Researcher: The target is a Mor transcription activator domain-containing protein from Pasteurellaceae, possibly a single domain of it: MLSFKEFAYAFQSSVQEAEALGLKGEELSSKALKTFQFKCGGLNLYIPKWKSSHQTSDRDKAIIEEFNGINHTELAKKYGLSVQWIYSILRKSKKKQEKAQNETH

The starting design is a 94-residue minibinder: HPPPIRYRLRIKLSKRLREIAEKSARDVRKEYGIEIESKSRGNIVEFYLLSMQDAITAYQLIHFKMVKYAKDLSASEVAKILADNVEGEEVIVN

Folding the sequences together gives this model.
């Protein structure tokens, strides 16, 4: 498993590459984010592209709907995500449902 | 029920950059709706997120917000400082 520090260095490399192209401002940030996604192998990272993160992505909604309790690995392969990422999506959805019930002490 | 699990980013930063990171995290929370709780002590800032996915997303957004505030540093300089000093892991919170 990659440590967070390994992800951080991949991101640094992506920023450096975008700067080496002479990009600045929003062009720099857009290129760096795109480059980082490729460096992390296409599995594993959901990064908001051009959009507010206010909405759950359509991909995440589809994963939640398709989950049957035991198909984590199949979902990871289908959507190009790590199994860890699949667990994260499902855990977040489950907690949201439980919180909606009640929060009295 | 077991305690909530969070992904904690812990970053050792100068006082100046810590304050900028905290401000940047607030901007990210407001603009993107990402749930981020921050705590700081001395030269350490901690961000708690709901998942590693959220942590990776927030880290990159916080970086670019920090670049806007740290006018004496380039985007790659901020990225290097953060990468050299960040640790992340799942934690159980109270």

How does it sit?

Modeller: Every structure and outcome here is computed, not measured. The binder's second helix lays M52, I56, Y59, Q60, H63 and F64 across a hydrophobic target face that includes F4, F7, F11 and F36. Its third helix hydrogen-bonds to target K5, Y9 and E19, while its strand residues Y7, L9 and V86 gather around target F4.

Researcher: What do the swaps D84->L and V86->W do to binding?

Modeller: Predicted binding becomes far weaker. Both original residues hydrogen-bond to target K5, and D84 also to target Y9. No reliable pose emerges to show which swap is responsible.

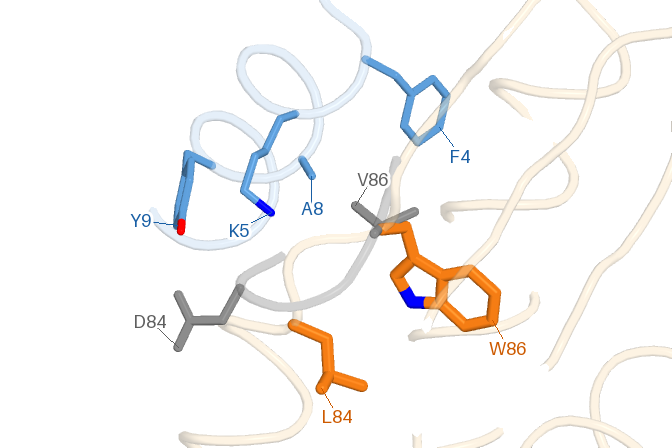
V86->W and D84->L are overlaid on the earlier pose, with old side chains gray, new ones orange, and target F4, K5, A8 and Y9 blue. Dashes in these pictures mark polar contacts in a single prediction; a bond that most other predictions lack is treated as absent in the text.

Researcher: Stronger or weaker with S74->L and E90->L?

Modeller: Neither; the prediction is about equal. Loop position 74 only grazes target E19 either way, and strand position 90 stays out of steady contact. The start remains the incumbent.

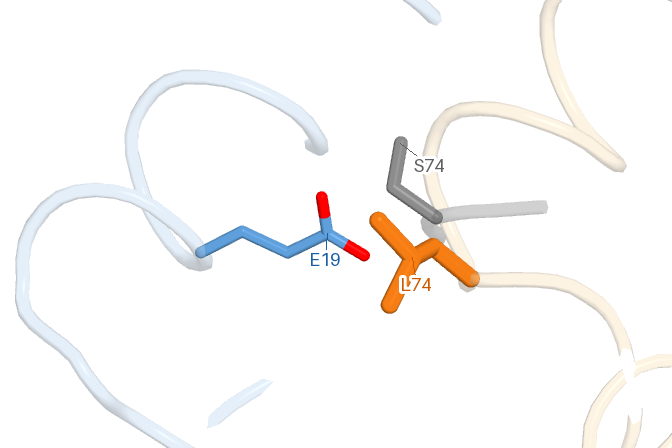
S74->L is shown with target E19.

Researcher: Would Y32->F with F64->Y hurt?

Modeller: Yes, it's predicted to hurt. F32 in the first helix reaches target P48, but position 64 trades target F11 and A32 for E26 as the pose shifts. The added hydroxyl may suit that hydrophobic patch poorly.

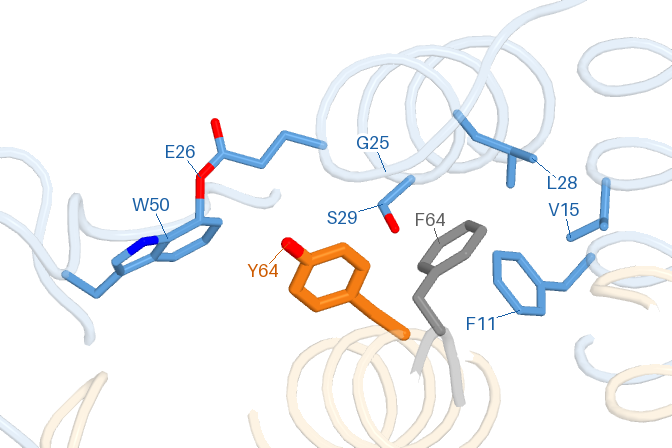
F64->Y is shown with target F11, E26 and S29.

Researcher: Could Y32->T weaken the interaction?

Modeller: Unlikely; it is expected to stay similar, though the pose moves. The tyrosine only brushes target K51, so threonine's lack of contact probably costs little.

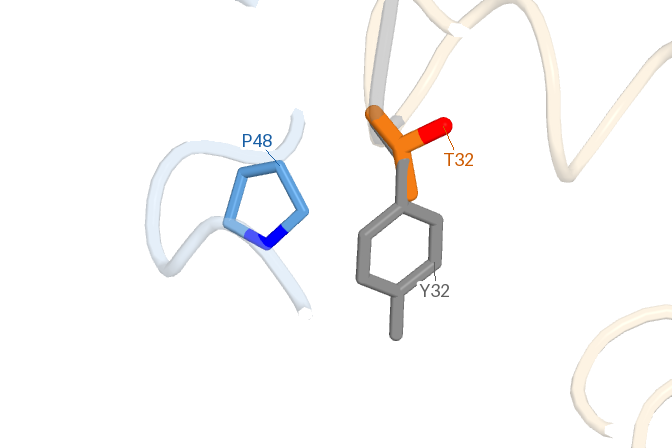
Y32->T appears near target P48, with the old binder overlaid on the new pose.

Researcher: Would a design with I34->R and A79->M be preferred over the incumbent?

Modeller: No, the incumbent is predicted to bind better. Loop residue R34 reaches target P48, and M79 adds target F11 to its Q12 contact, but the pose shifts and binder H63 loses F11. Methionine may be displacing a useful neighbour.

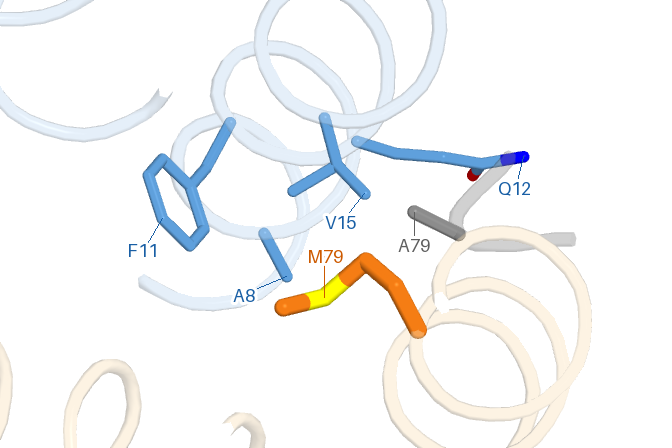
A79->M is shown with target F11, Q12 and V15.

Researcher: Is binding impaired by L50->Q and K80->Y?

Modeller: Yes, modelled binding is impaired. Loop position 50 has no lasting target contact either way. In the third helix, K80 rests against target Q12, which the stiffer tyrosine only skims, possibly explaining the loss.

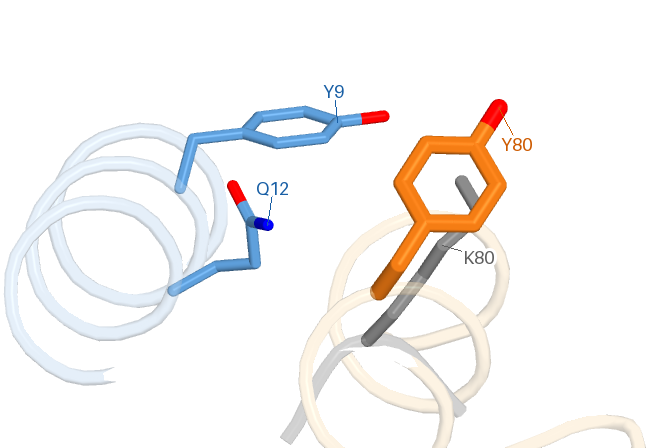
K80->Y is shown with target Y9 and Q12.

Researcher: What follows from L9->M and S76->E?

Modeller: Predicted binding becomes far weaker, with no dependable pose. Originally L9 touches target F4 and S76 hydrogen-bonds to target E19. Glutamate could repel E19, though neither swap is isolated.

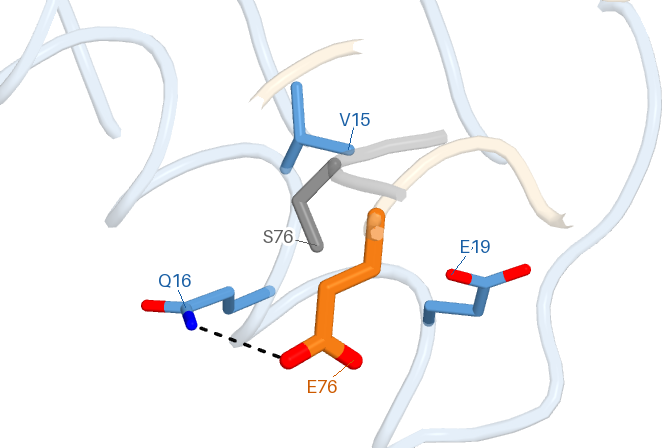
S76->E is shown with target V15, Q16 and E19.

Researcher: Stronger or weaker with Q53->M and Y59->F?

Modeller: Stronger, by prediction, and this design becomes the incumbent. In a shifted pose, M53 gives the second helix a new contact with target L43. F59 keeps target F4 and A8, though not F11. Both swaps reduce polarity, which plausibly suits this face.

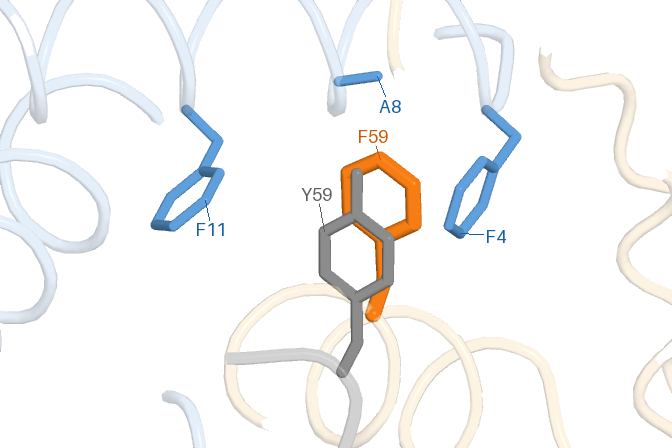
Y59->F is shown with target F4, A8 and F11.

Researcher: Would F64->N with A83->L hurt?

Modeller: Yes, it's predicted to hurt badly, leaving no trustworthy pose. Asparagine removes the ring lying against target F11, S29 and A32, and leucine may crowd target A8 and Y9. Either could be responsible.

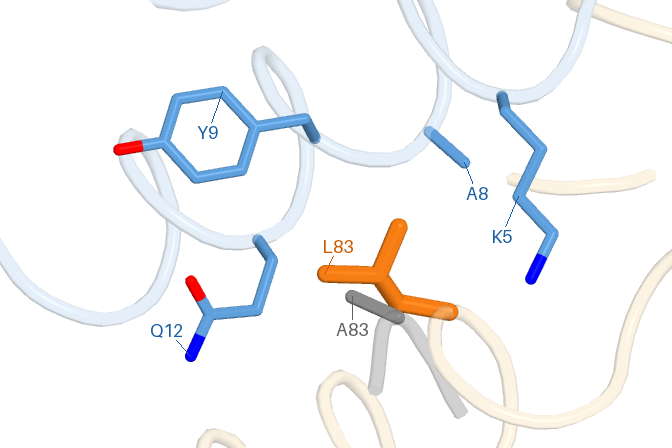
A83->L is shown with target K5, A8, Y9 and Q12.

Researcher: Could T57->L and H63->I weaken the interaction?

Modeller: Yes, they are expected to. Along the second helix, position 57 loosens against target I47, position 63 keeps target F11 but loses V15, and M53 leaves target L43. Hydrophobicity apparently cannot replace fit.

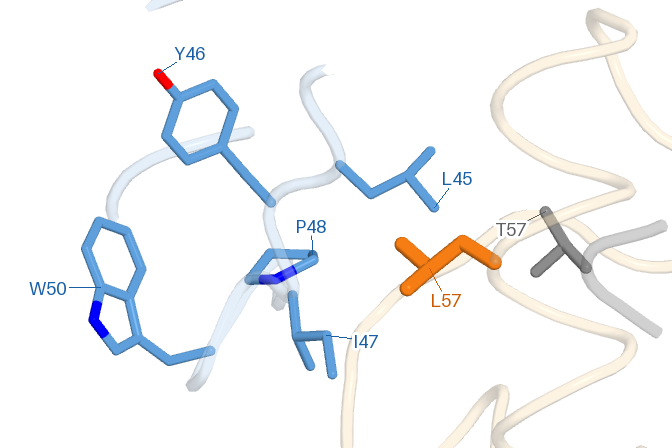
T57->L is shown with target L45, I47 and W50.

Researcher: Would S76->T with A83->V be preferred over the incumbent?

Modeller: Yes, it is predicted to bind better, and both swaps carry forward. T76 keeps the hydrogen bonds to target E19, while V83 adds target Q12 to A8 and Y9. Snugger packing may outweigh losing binder D84's hydrogen bonds and binder K80's contact with Q12.

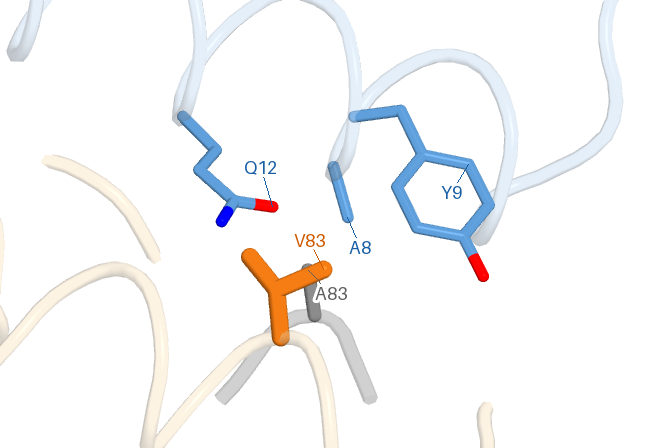
A83->V is shown with target A8, Y9 and Q12.

Researcher: Is binding impaired by K39->R?

Modeller: No, computed binding is preserved despite a shifted pose. This second-strand position keeps its charge and engages the target in neither form.

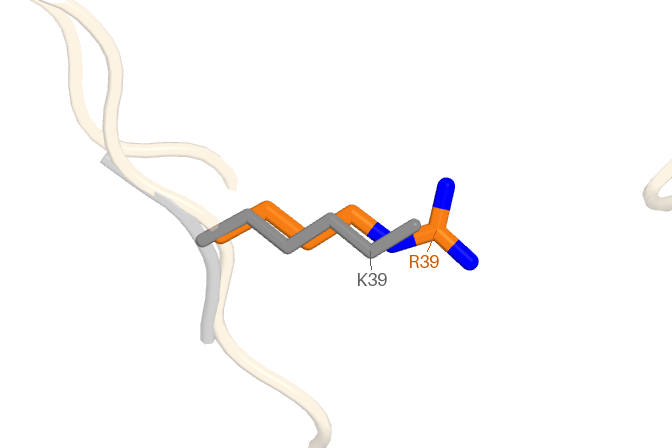
K39->R is shown with no target residue close enough to draw.

Researcher: What do A55->N and L61->H do to binding?

Modeller: Predicted binding becomes far weaker. In the second helix, N55 presses on target F4 and position 61 moves from target I47 to W50. The pose shifts, with binder Y7 losing F4 and binder Y32 losing I47. Crowding or added polarity could explain it.

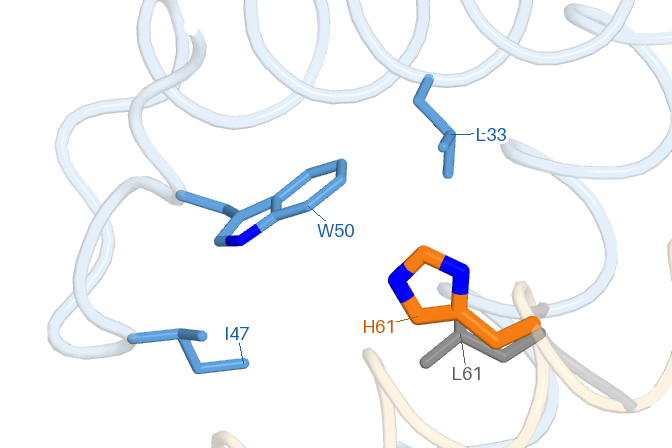
L61->H is shown with target L33, I47 and W50.

Researcher: Stronger or weaker with K30->R?

Modeller: Neither; predicted binding is about equal. Both side chains at this first-helix position lack a stable target contact.

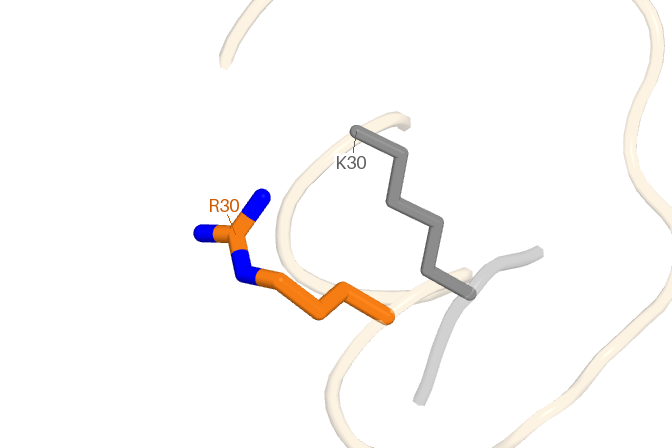
K30->R is shown with no target residue in drawing range.

Researcher: Would A55->V with F59->Y hurt?

Modeller: Yes, it's predicted to hurt greatly. V55 meets target F4 and Y59 adds target F7, but the pose moves, again parting binder Y7 from F4 and binder Y32 from target I47. Position 55 may need to stay small, though the restored hydroxyl could contribute.

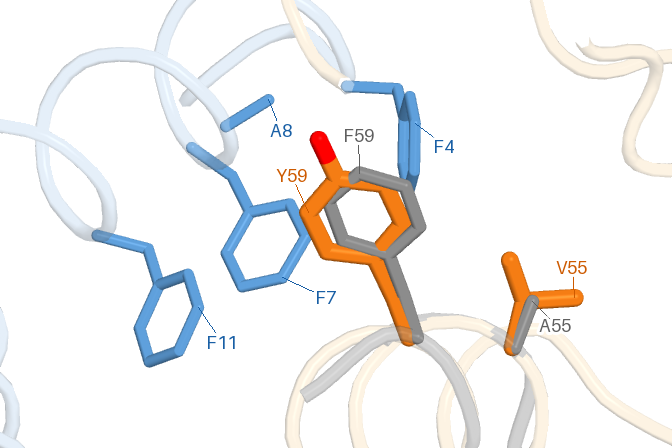
F59->Y and A55->V appear with target F4, F7, A8 and F11, with the old binder overlaid on the new pose.

Researcher: Could V83->I and V86->W weaken the interaction?

Modeller: Yes, a large loss is predicted. Both positions lose their backbone hydrogen bonds to target K5, and W86 lies against K5 instead of target F4. Tryptophan's bulk is a suspect in both designs containing it, but it never appears alone.

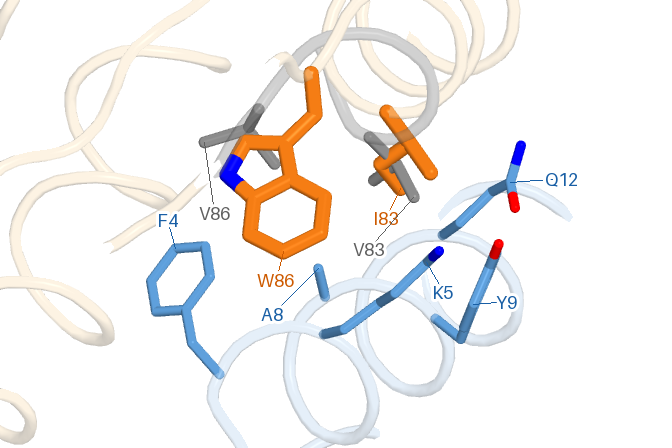
V83->I and V86->W are shown with target F4, K5, Y9 and Q12.

Researcher: Would Q60->I be preferred over the incumbent?

Modeller: Yes, it is predicted to bind better and takes over. Isoleucine keeps target F11 and F36 while losing L33, and binder F59 no longer reaches F11. The gain probably comes from replacing a polar amide with hydrocarbon beside aromatic rings.

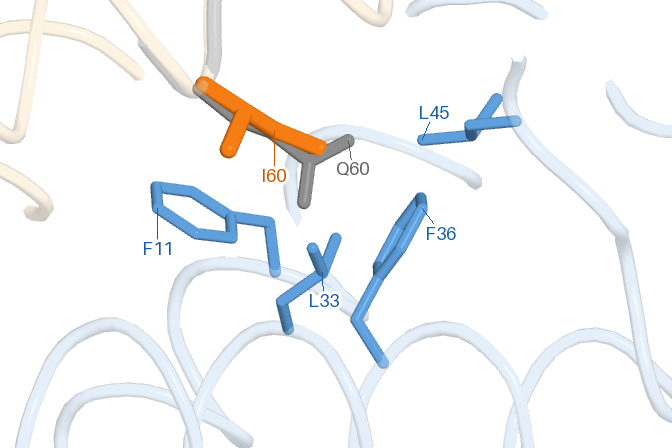
Q60->I is shown with target F11, L33, F36 and L45.

Researcher: Is binding impaired by K80->L?

Modeller: No, it's preserved in the prediction. K80 by now only grazes target Q12, and leucine does likewise, so the incumbent stays.

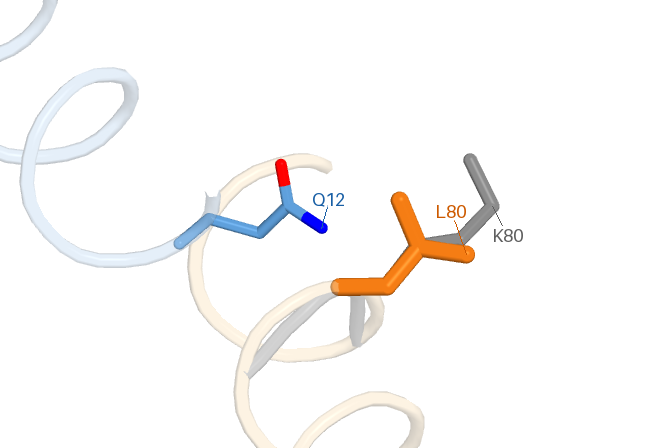
K80->L is shown with target Q12.

Researcher: What consequence does E31->M have?

Modeller: Essentially none for predicted binding. This first-helix position skims target K49, and methionine adds only a glancing touch on target S53.

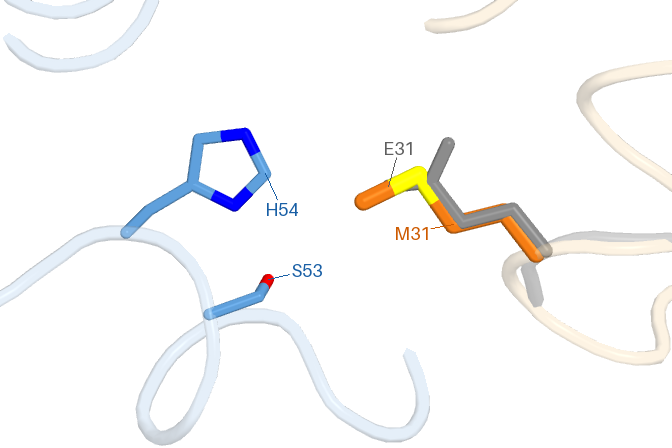
E31->M is shown with target S53 and H54.

Researcher: Which design is best overall?

Modeller: The one carrying Q53->M, Y59->F, Q60->I, S76->T and A83->V. It has a confidently modelled interface and is predicted to bind far better than the start: HPPPIRYRLRIKLSKRLREIAEKSARDVRKEYGIEIESKSRGNIVEFYLLSMMDAITAFILIHFKMVKYAKDLSATEVAKILVDNVEGEEVIVN

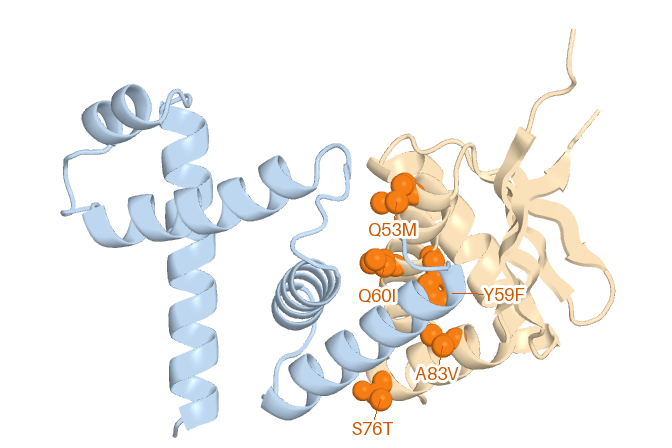
The final complex shows the target in pale blue and the binder in pale orange, with changed side chains as orange spheres.

Researcher: So what does this target want from a binder?

Modeller: The predictions favor a largely hydrophobic second helix. Binder M52, I56, F59, I60, H63 and F64 cover the target's F4, F7, F11 and F36, with binder Y7, L9 and V86 also enclosing F4. Binder M53 reaches target L43, and binder Y32, T57 and L61 meet target I47. On the third helix, they favor a small hydroxyl side chain at 76 for target E19, and compact residues at 79 and 83. Among the retained swaps, only Q60->I shows its benefit alone.

They disfavor enlarging binder positions 55, 79 or 86, going beyond valine at 83, adding polarity at 61 or 64, and placing an acid beside target E19, although these cautions all come from paired swaps. Swaps at peripheral binder positions such as 30, 31 and 39 make little predicted difference.